Substitutions in a minibinder against an acyl-homoserine-lactone synthase

The binder covered a largely helical surface of an acyl-homoserine-lactone synthase from Rhodobacterales, where several arginines surround a hydrophobic patch. All structures and changes in binding were computed, and none was confirmed by measurement.

Target sequence: MIRIFEGRAIHQAPNLRDSMFRDRSAQFIDRHGWEITRDETGREIDQYDPLDPIYVIACDGDRHLGSLRLLPTTGRTMIAEHFAHLAPDGFARRGLMECTRFCIAPGAPSNVSTDLFRETFRLGLARGWDGALGIFDARMMRVYKRIGIAPKLISRDGEDRHAICLGEWTFSRQGLDRLSPRNTLPLAA

Starting 65-residue binder: MKKKTYTREEVAEVVKENFEELDDAARTYGVSDYTAEELVELILDFEDDLSSDEIREALEEYRSR

Predicted starting complex, target first:
Amino acid sequence: MIRIFEGRAIHQAPNLRDSMFRDRSAQFIDRHGWEITRDETGREIDQYDPLDPIYVIACDGDRHLGSLRLLPTTGRTMIAEHFAHLAPDGFARRGLMECTRFCIAPGAPSNVSTDLFRETFRLGLARGWDGALGIFDARMMRVYKRIGIAPKLISRDGEDRHAICLGEWTFSRQGLDRLSPRNTLPLAA
Amino acid sequence: MKKKTYTREEVAEVVKENFEELDDAARTYGVSDYTAEELVELILDFEDDLSSDEIREALEEYRSR
Repeated sequence: MIRIFEGRAIHQAPNLRDSMFRDRSAQFIDRHGWEITRDETGREIDQYDPLDPIYVIACDGDRHLGSLRLLPTTGRTMIAEHFAHLAPDGFARRGLMECTRFCIAPGAPSNVSTDLFRETFRLGLARGWDGALGIFDARMMRVYKRIGIAPKLISRDGEDRHAICLGEWTFSRQGLDRLSPRNTLPLAA
Repeated sequence: MKKKTYTREEVAEVVKENFEELDDAARTYGVSDYTAEELVELILDFEDDLSSDEIREALEEYRSR
């Protein structure tokens, strides 16, 4: 099941919330070796989580299966504060979100990645948002391409698979259709 | 002007690293069941100095292991 938490709503589901933060620790610290910290209960929480982001969460009851986090580009973002060199001048605007912390729980069902992006596109269309930006390791392009939602590459700092990329997704009906399990129709422009 | 060229061992290492990343992604993000041509295309996304034939041949050798 996909749940969307806005404002402070995630704190009304503390077991699910903490399950997500611990899976973030497992993925970003334990598997990927990012130099970030976990708290005394093993949760990975950064300076953007207190800003009341939107969380899109795949779950089975209180068990986190996967998630991603959305912040408006008109507020504080990881892009503006740590990756400004990759961003075009004046990139922030209403209806453009920052997507970060794409996380999948160990042993999660194979459809969770697609379901998360499908519900995110549905949310963006329902809100009239233009799209989302993301910062990612260039190797993640393969993951996004396989899910069916390769972003538009805006910039990169490096030439190899470890380069840091800024990409943009447009929330569109066409993108949403590509995320449907049975939709294999060509997308002609 | 000099174009980058690769030894057979360099091609094999590049293909091995790319395949291992795809396998890790399959476990992490639930992406799997790439065709041989999909794998070649995915590797070309980052290794555009290699040819499709070089990648295909190296991938076949690695997977036959």

The binder's first helix placed Tyr29 against target Phe102, Ile104, Met140 and Val143, and offered acidic side chains to Arg31, Arg139 and Arg161. The following loop ran along Arg146, and the second helix covered Arg142. Throughout, every numbered arginine belongs to the target and every substitution to the binder. Each variant was made from, and compared with, the best design so far, called the baseline.

Combining E21M, S32T, Y34F and F46R left the predicted advantage with the baseline. The variant could not be placed reliably, so its contacts were unknown. Binder Glu21 had paired with Arg139 and Arg161, and Phe46 had rested against Arg142 and Arg161. Removing an acid and adding a positive charge among these arginines was plausibly unfavorable.

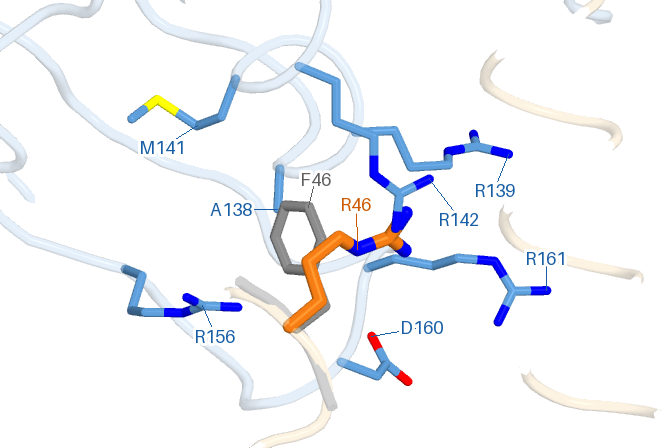
F46R overlaid on the earlier pose, with the old side chain gray, the new one orange, and target residues including Ala138, Arg142 and Arg161 blue. Here and below, any dashes link polar atoms that lie close in one sampled model; the description keeps to bonds found in a majority of the models.

Against the baseline, N18Y with L42F won by a wide margin in predicted binding. Binder Asn18 had hydrogen-bonded to Arg142, whereas Tyr18 hydrogen-bonded to Arg161 and lay against it. Binder Phe42 kept the leucine's contact with Arg142 and also reached Arg139. Aromatic rings pack well against arginine, which may explain the joint gain. Both substitutions were carried forward.

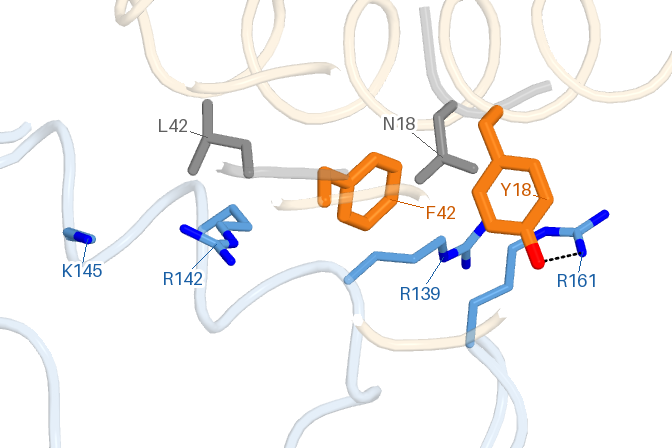
N18Y and L42F with target Arg139, Arg142 and Arg161.

The G30N variant was predicted to bind far more loosely. Glycine had only grazed target Ser110, while asparagine pressed against it and hydrogen-bonded to the backbone of target Ala108. However, the binder shifted and lost hydrogen bonds to Arg31, Arg142 and Arg161, suggesting that the local gain came at the expense of the overall fit.

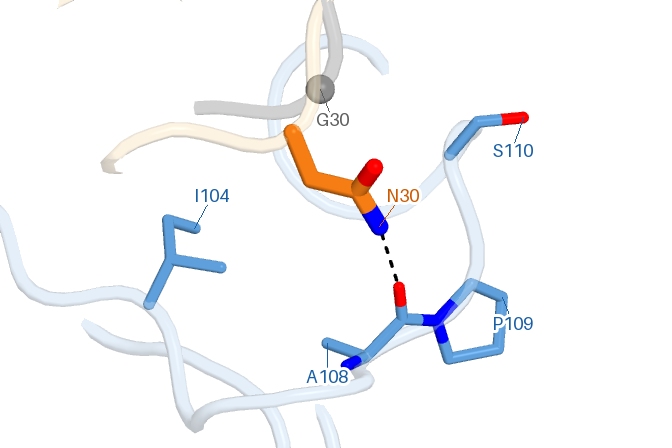
G30N beside target Ile104, Ala108, Pro109 and Ser110.

With Y18N, D24N, T28N and E38D, the binder was expected to bind less tightly. Binder Asp38 preserved the salt bridge to Arg146, but the asparagines gave up the hydrogen bond to Arg161 and the salt bridge and hydrogen bonds to Arg31. These lost polar contacts probably contributed.

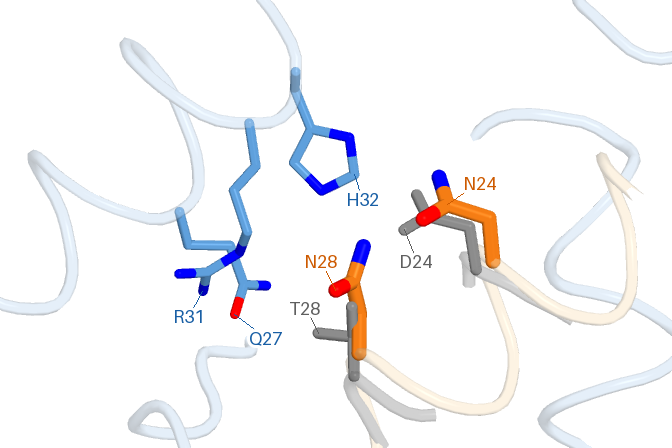
D24N and T28N with target Gln27, Arg31 and His32.

The computed effect of E21Y with E41Y was to reduce binding. Binder Glu21 had formed salt bridges with Arg139 and Arg161, and Glu41 with Arg142. In their place, Tyr21 lay against Arg139 and Tyr41 scarcely reached Arg142. Here, rings apparently could not make up for lost charge pairing.

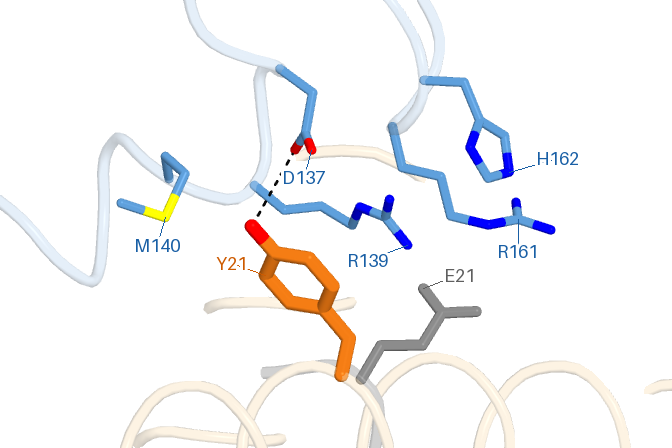
E21Y near target Arg139, Arg161 and His162.

For T28E, F42D, D45Y and F46Q together, the prediction strongly favored the baseline, and no dependable binding mode emerged. The set removed both phenylalanines through which the second helix packed against the target, along with the salt bridge from binder Asp45 to Arg142. Acids introduced at other positions evidently did not compensate.

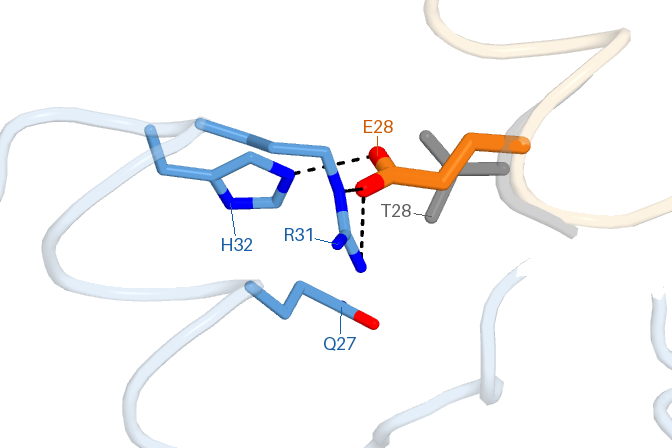
T28E with target Gln27, Arg31 and His32.

Against the baseline, F46L lost heavily in predicted binding. The phenylalanine had spanned target Ala138, Asp160 and Arg161, but leucine reached only Arg161, and hydrogen bonds from binder Tyr18 and Tyr34 disappeared. Hydrophobicity alone seemed insufficient without the breadth of the ring.

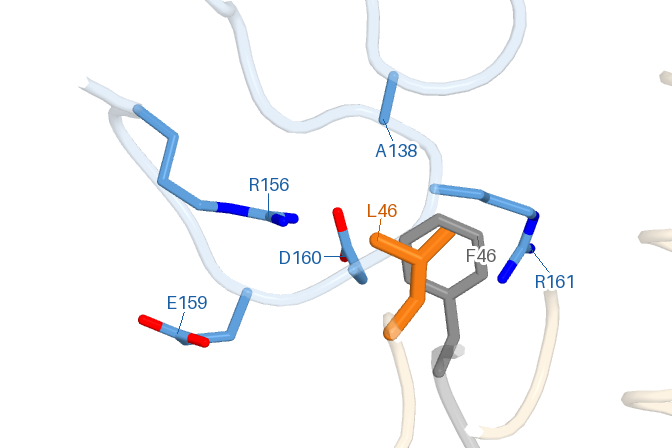
F46L near target Ala138, Asp160 and Arg161.

The variant carrying E17W, E21T, Y29M and G30Y was modelled as a far weaker binder. Its placement was uncertain, so only the former contacts offered clues. It removed acids paired with Arg139 and Arg161, replaced the tyrosine seated in the hydrophobic patch, and added bulk where asparagine had already fared poorly.

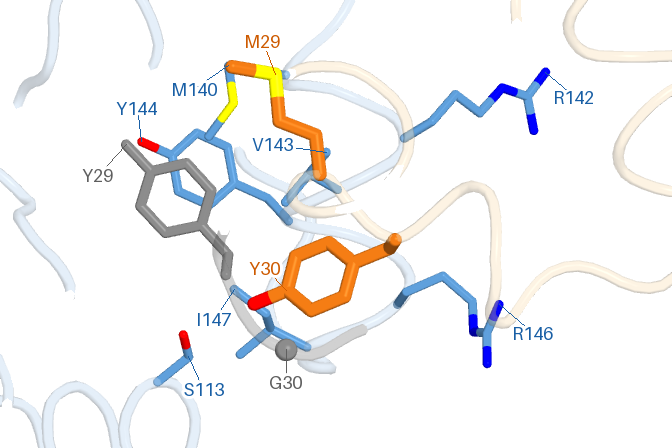
Y29M and G30Y overlaid on the earlier pose, with target Ser113, Met140, Val143 and Ile147.

With V14I, A25L, G30A and Y34M, the binder was expected to bind more tightly. Binder Leu25 packed against Arg139, where alanine had only brushed target Met140 and Val143. Binder Ala30 lightly touched the target loop around Pro109, and position 14 still made no lasting contact. Binder Met34 lay against Arg142, replacing the tyrosine's hydrogen bond to that residue's backbone and its packing against Arg146. Better nonpolar fit may have helped, although no substitution could be credited alone. All four entered the baseline.

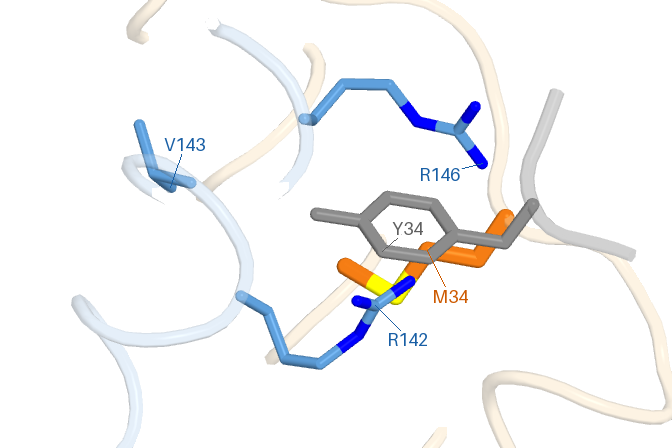
Y34M with target Arg142, Val143 and Arg146.

For S32G, the predicted advantage went to the variant. Serine had hydrogen-bonded to Arg146, which glycine hardly contacted. However, binder Val31 now packed against target Ile147, binder Met34 met Arg146, and binder Tyr18 regained a hydrogen bond to Arg161 lost in the preceding step. Glycine's backbone freedom may have let the loop settle more closely. The substitution was retained.

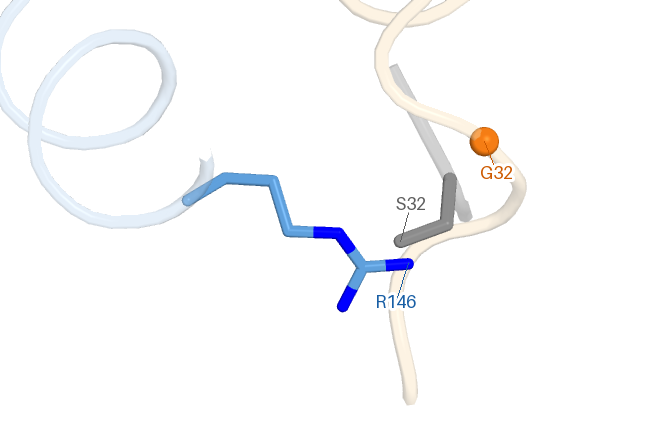
S32G beside target Arg146.

Against this baseline, L25F, T28S, G32S and E60K lost by a wide predicted margin. Binder Phe25 added contacts with target His32 and Met140, but Ser28 lacked the threonine's hydrogen bond to Arg31, and binder Asp24 lost its salt bridge there. Position 60 made no lasting contact either way. The loosened hold on Arg31 and the reversal of the favorable glycine probably both mattered.

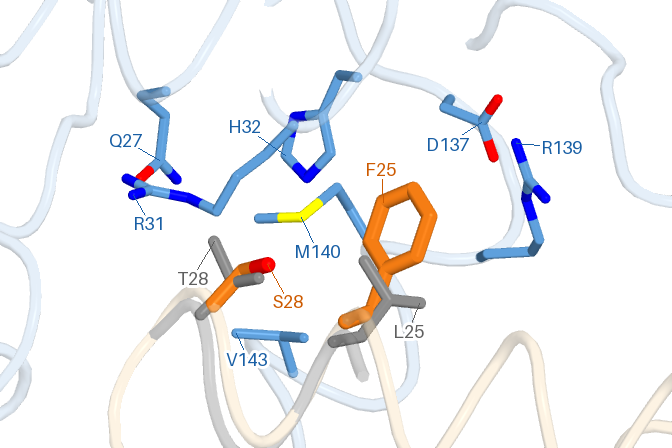
L25F and T28S with target Arg31, His32, Arg139 and Met140.

The variant with V31D and E41Q was predicted to be much weaker. Binder Val31 had packed against target Arg146 and Ile147, whereas the aspartate lay against target Ser110. Binder Gln41 lost the glutamate's salt bridge and backbone hydrogen bond to Arg142. Either loss could have accounted for the decline.

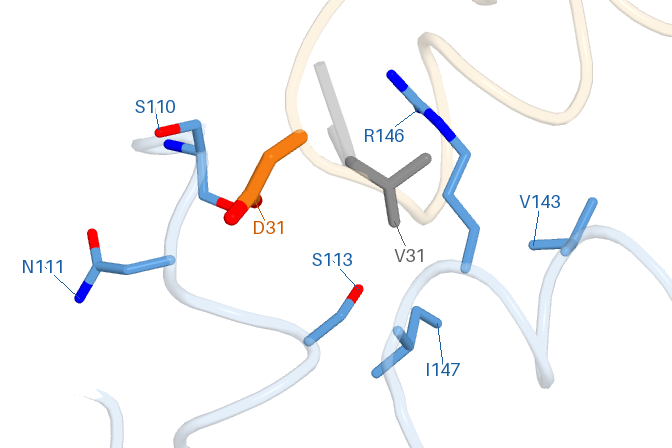
V31D near target Ser110, Arg146 and Ile147.

With L39A, the binder was expected to bind about as tightly as before. Neither side chain at this second-helix position made a persistent target contact, consistent with the tie. The baseline kept its leucine.

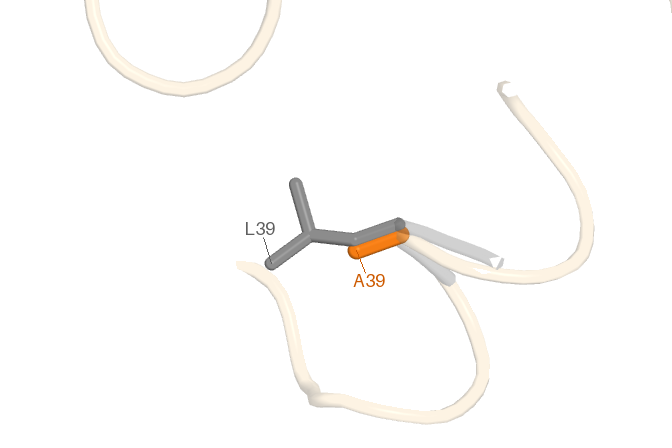
L39A, with no target residue close enough to be drawn.

The computed effect of Y29G with F46E was to reduce binding sharply, and the variant found no convincing position on the target. It lacked both the ring that had occupied the hydrophobic patch and the ring that had covered target Ala138, Asp160 and Arg161, presumably leaving both sites unanchored.

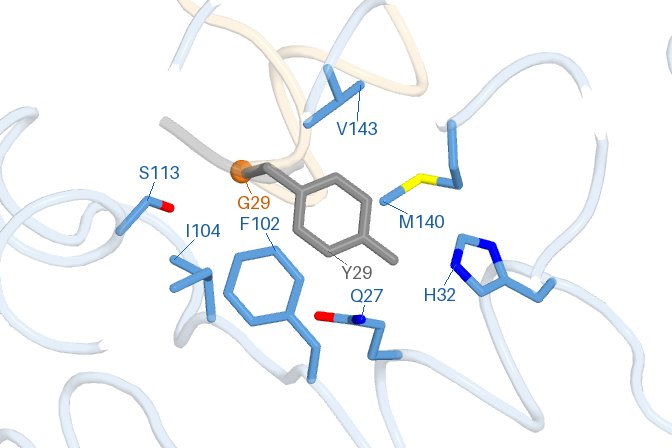
Y29G overlaid on the earlier pose, with target Gln27, Phe102, Met140 and Val143.

For E21D, D23Q, M34I and F42Y, the predicted advantage lay heavily with the baseline. No trustworthy arrangement was obtained, so contacts could not explain the result. The shorter acid might have struggled to reach Arg139 and Arg161, or the packing previously supplied by binder Met34 and Phe42 might have been disturbed.

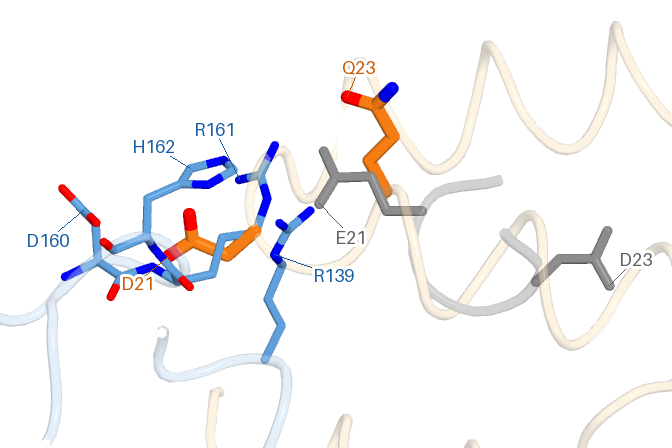
E21D and D23Q overlaid on the earlier pose, with target Arg139, Asp160, Arg161 and His162.

Against the baseline, Y18Q, D24G, L25V and E41K fared far worse in predicted binding. Binder Val25 still met Arg139 and added target Val143. However, binder Gln18 lost the hydrogen bond to Arg161, Gly24 the salt bridge to Arg31, and Lys41 the salt bridge to Arg142. The lysine may also have been repelled by that arginine.

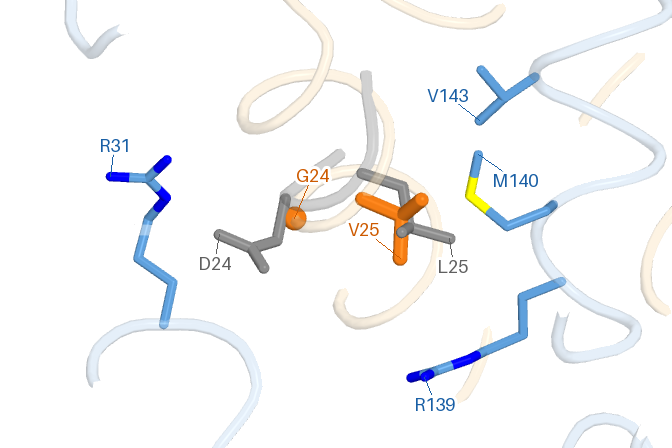
D24G and L25V with target Arg31, Arg139, Met140 and Val143.

The best design overall carried V14I, N18Y, A25L, G30A, S32G, Y34M and L42F. It was predicted to bind far better than the starting design, and its interface was modelled with confidence.

Final binder: MKKKTYTREEVAEIVKEYFEELDDLARTYAVGDMTAEELVEFILDFEDDLSSDEIREALEEYRSR

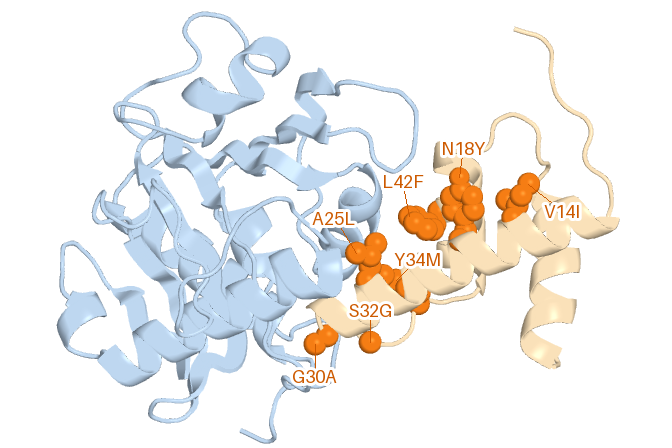
The final complex, with the target pale blue, the binder pale orange, and side chains that differ from the start shown as orange spheres.

Overall, the predictions favored a binder that met this target's arginines with both acids and aromatic rings, each in its own place. Among the binder's acids, Glu17 paired with Arg161, Glu21 with Arg139 and Arg161, Asp24 with Arg31, Glu38 with Arg146, and Glu41 and Asp45 with Arg142. Among its rings, Tyr18, Phe42 and Phe46 packed against arginines, while Tyr29 occupied the hydrophobic patch. The favored binder also had a hydrogen-bonding Thr28, medium-sized nonpolar side chains at positions 25, 31 and 34, a small residue at 30 and glycine at 32.

The predictions argued against neutralizing or reversing the interface acids, placing positive charge among the arginines, removing the rings, or introducing charge at binder position 31. Most of that evidence came from combined substitutions. The most direct warnings, each tested alone, were against asparagine at binder position 30 and leucine in place of the ring at 46.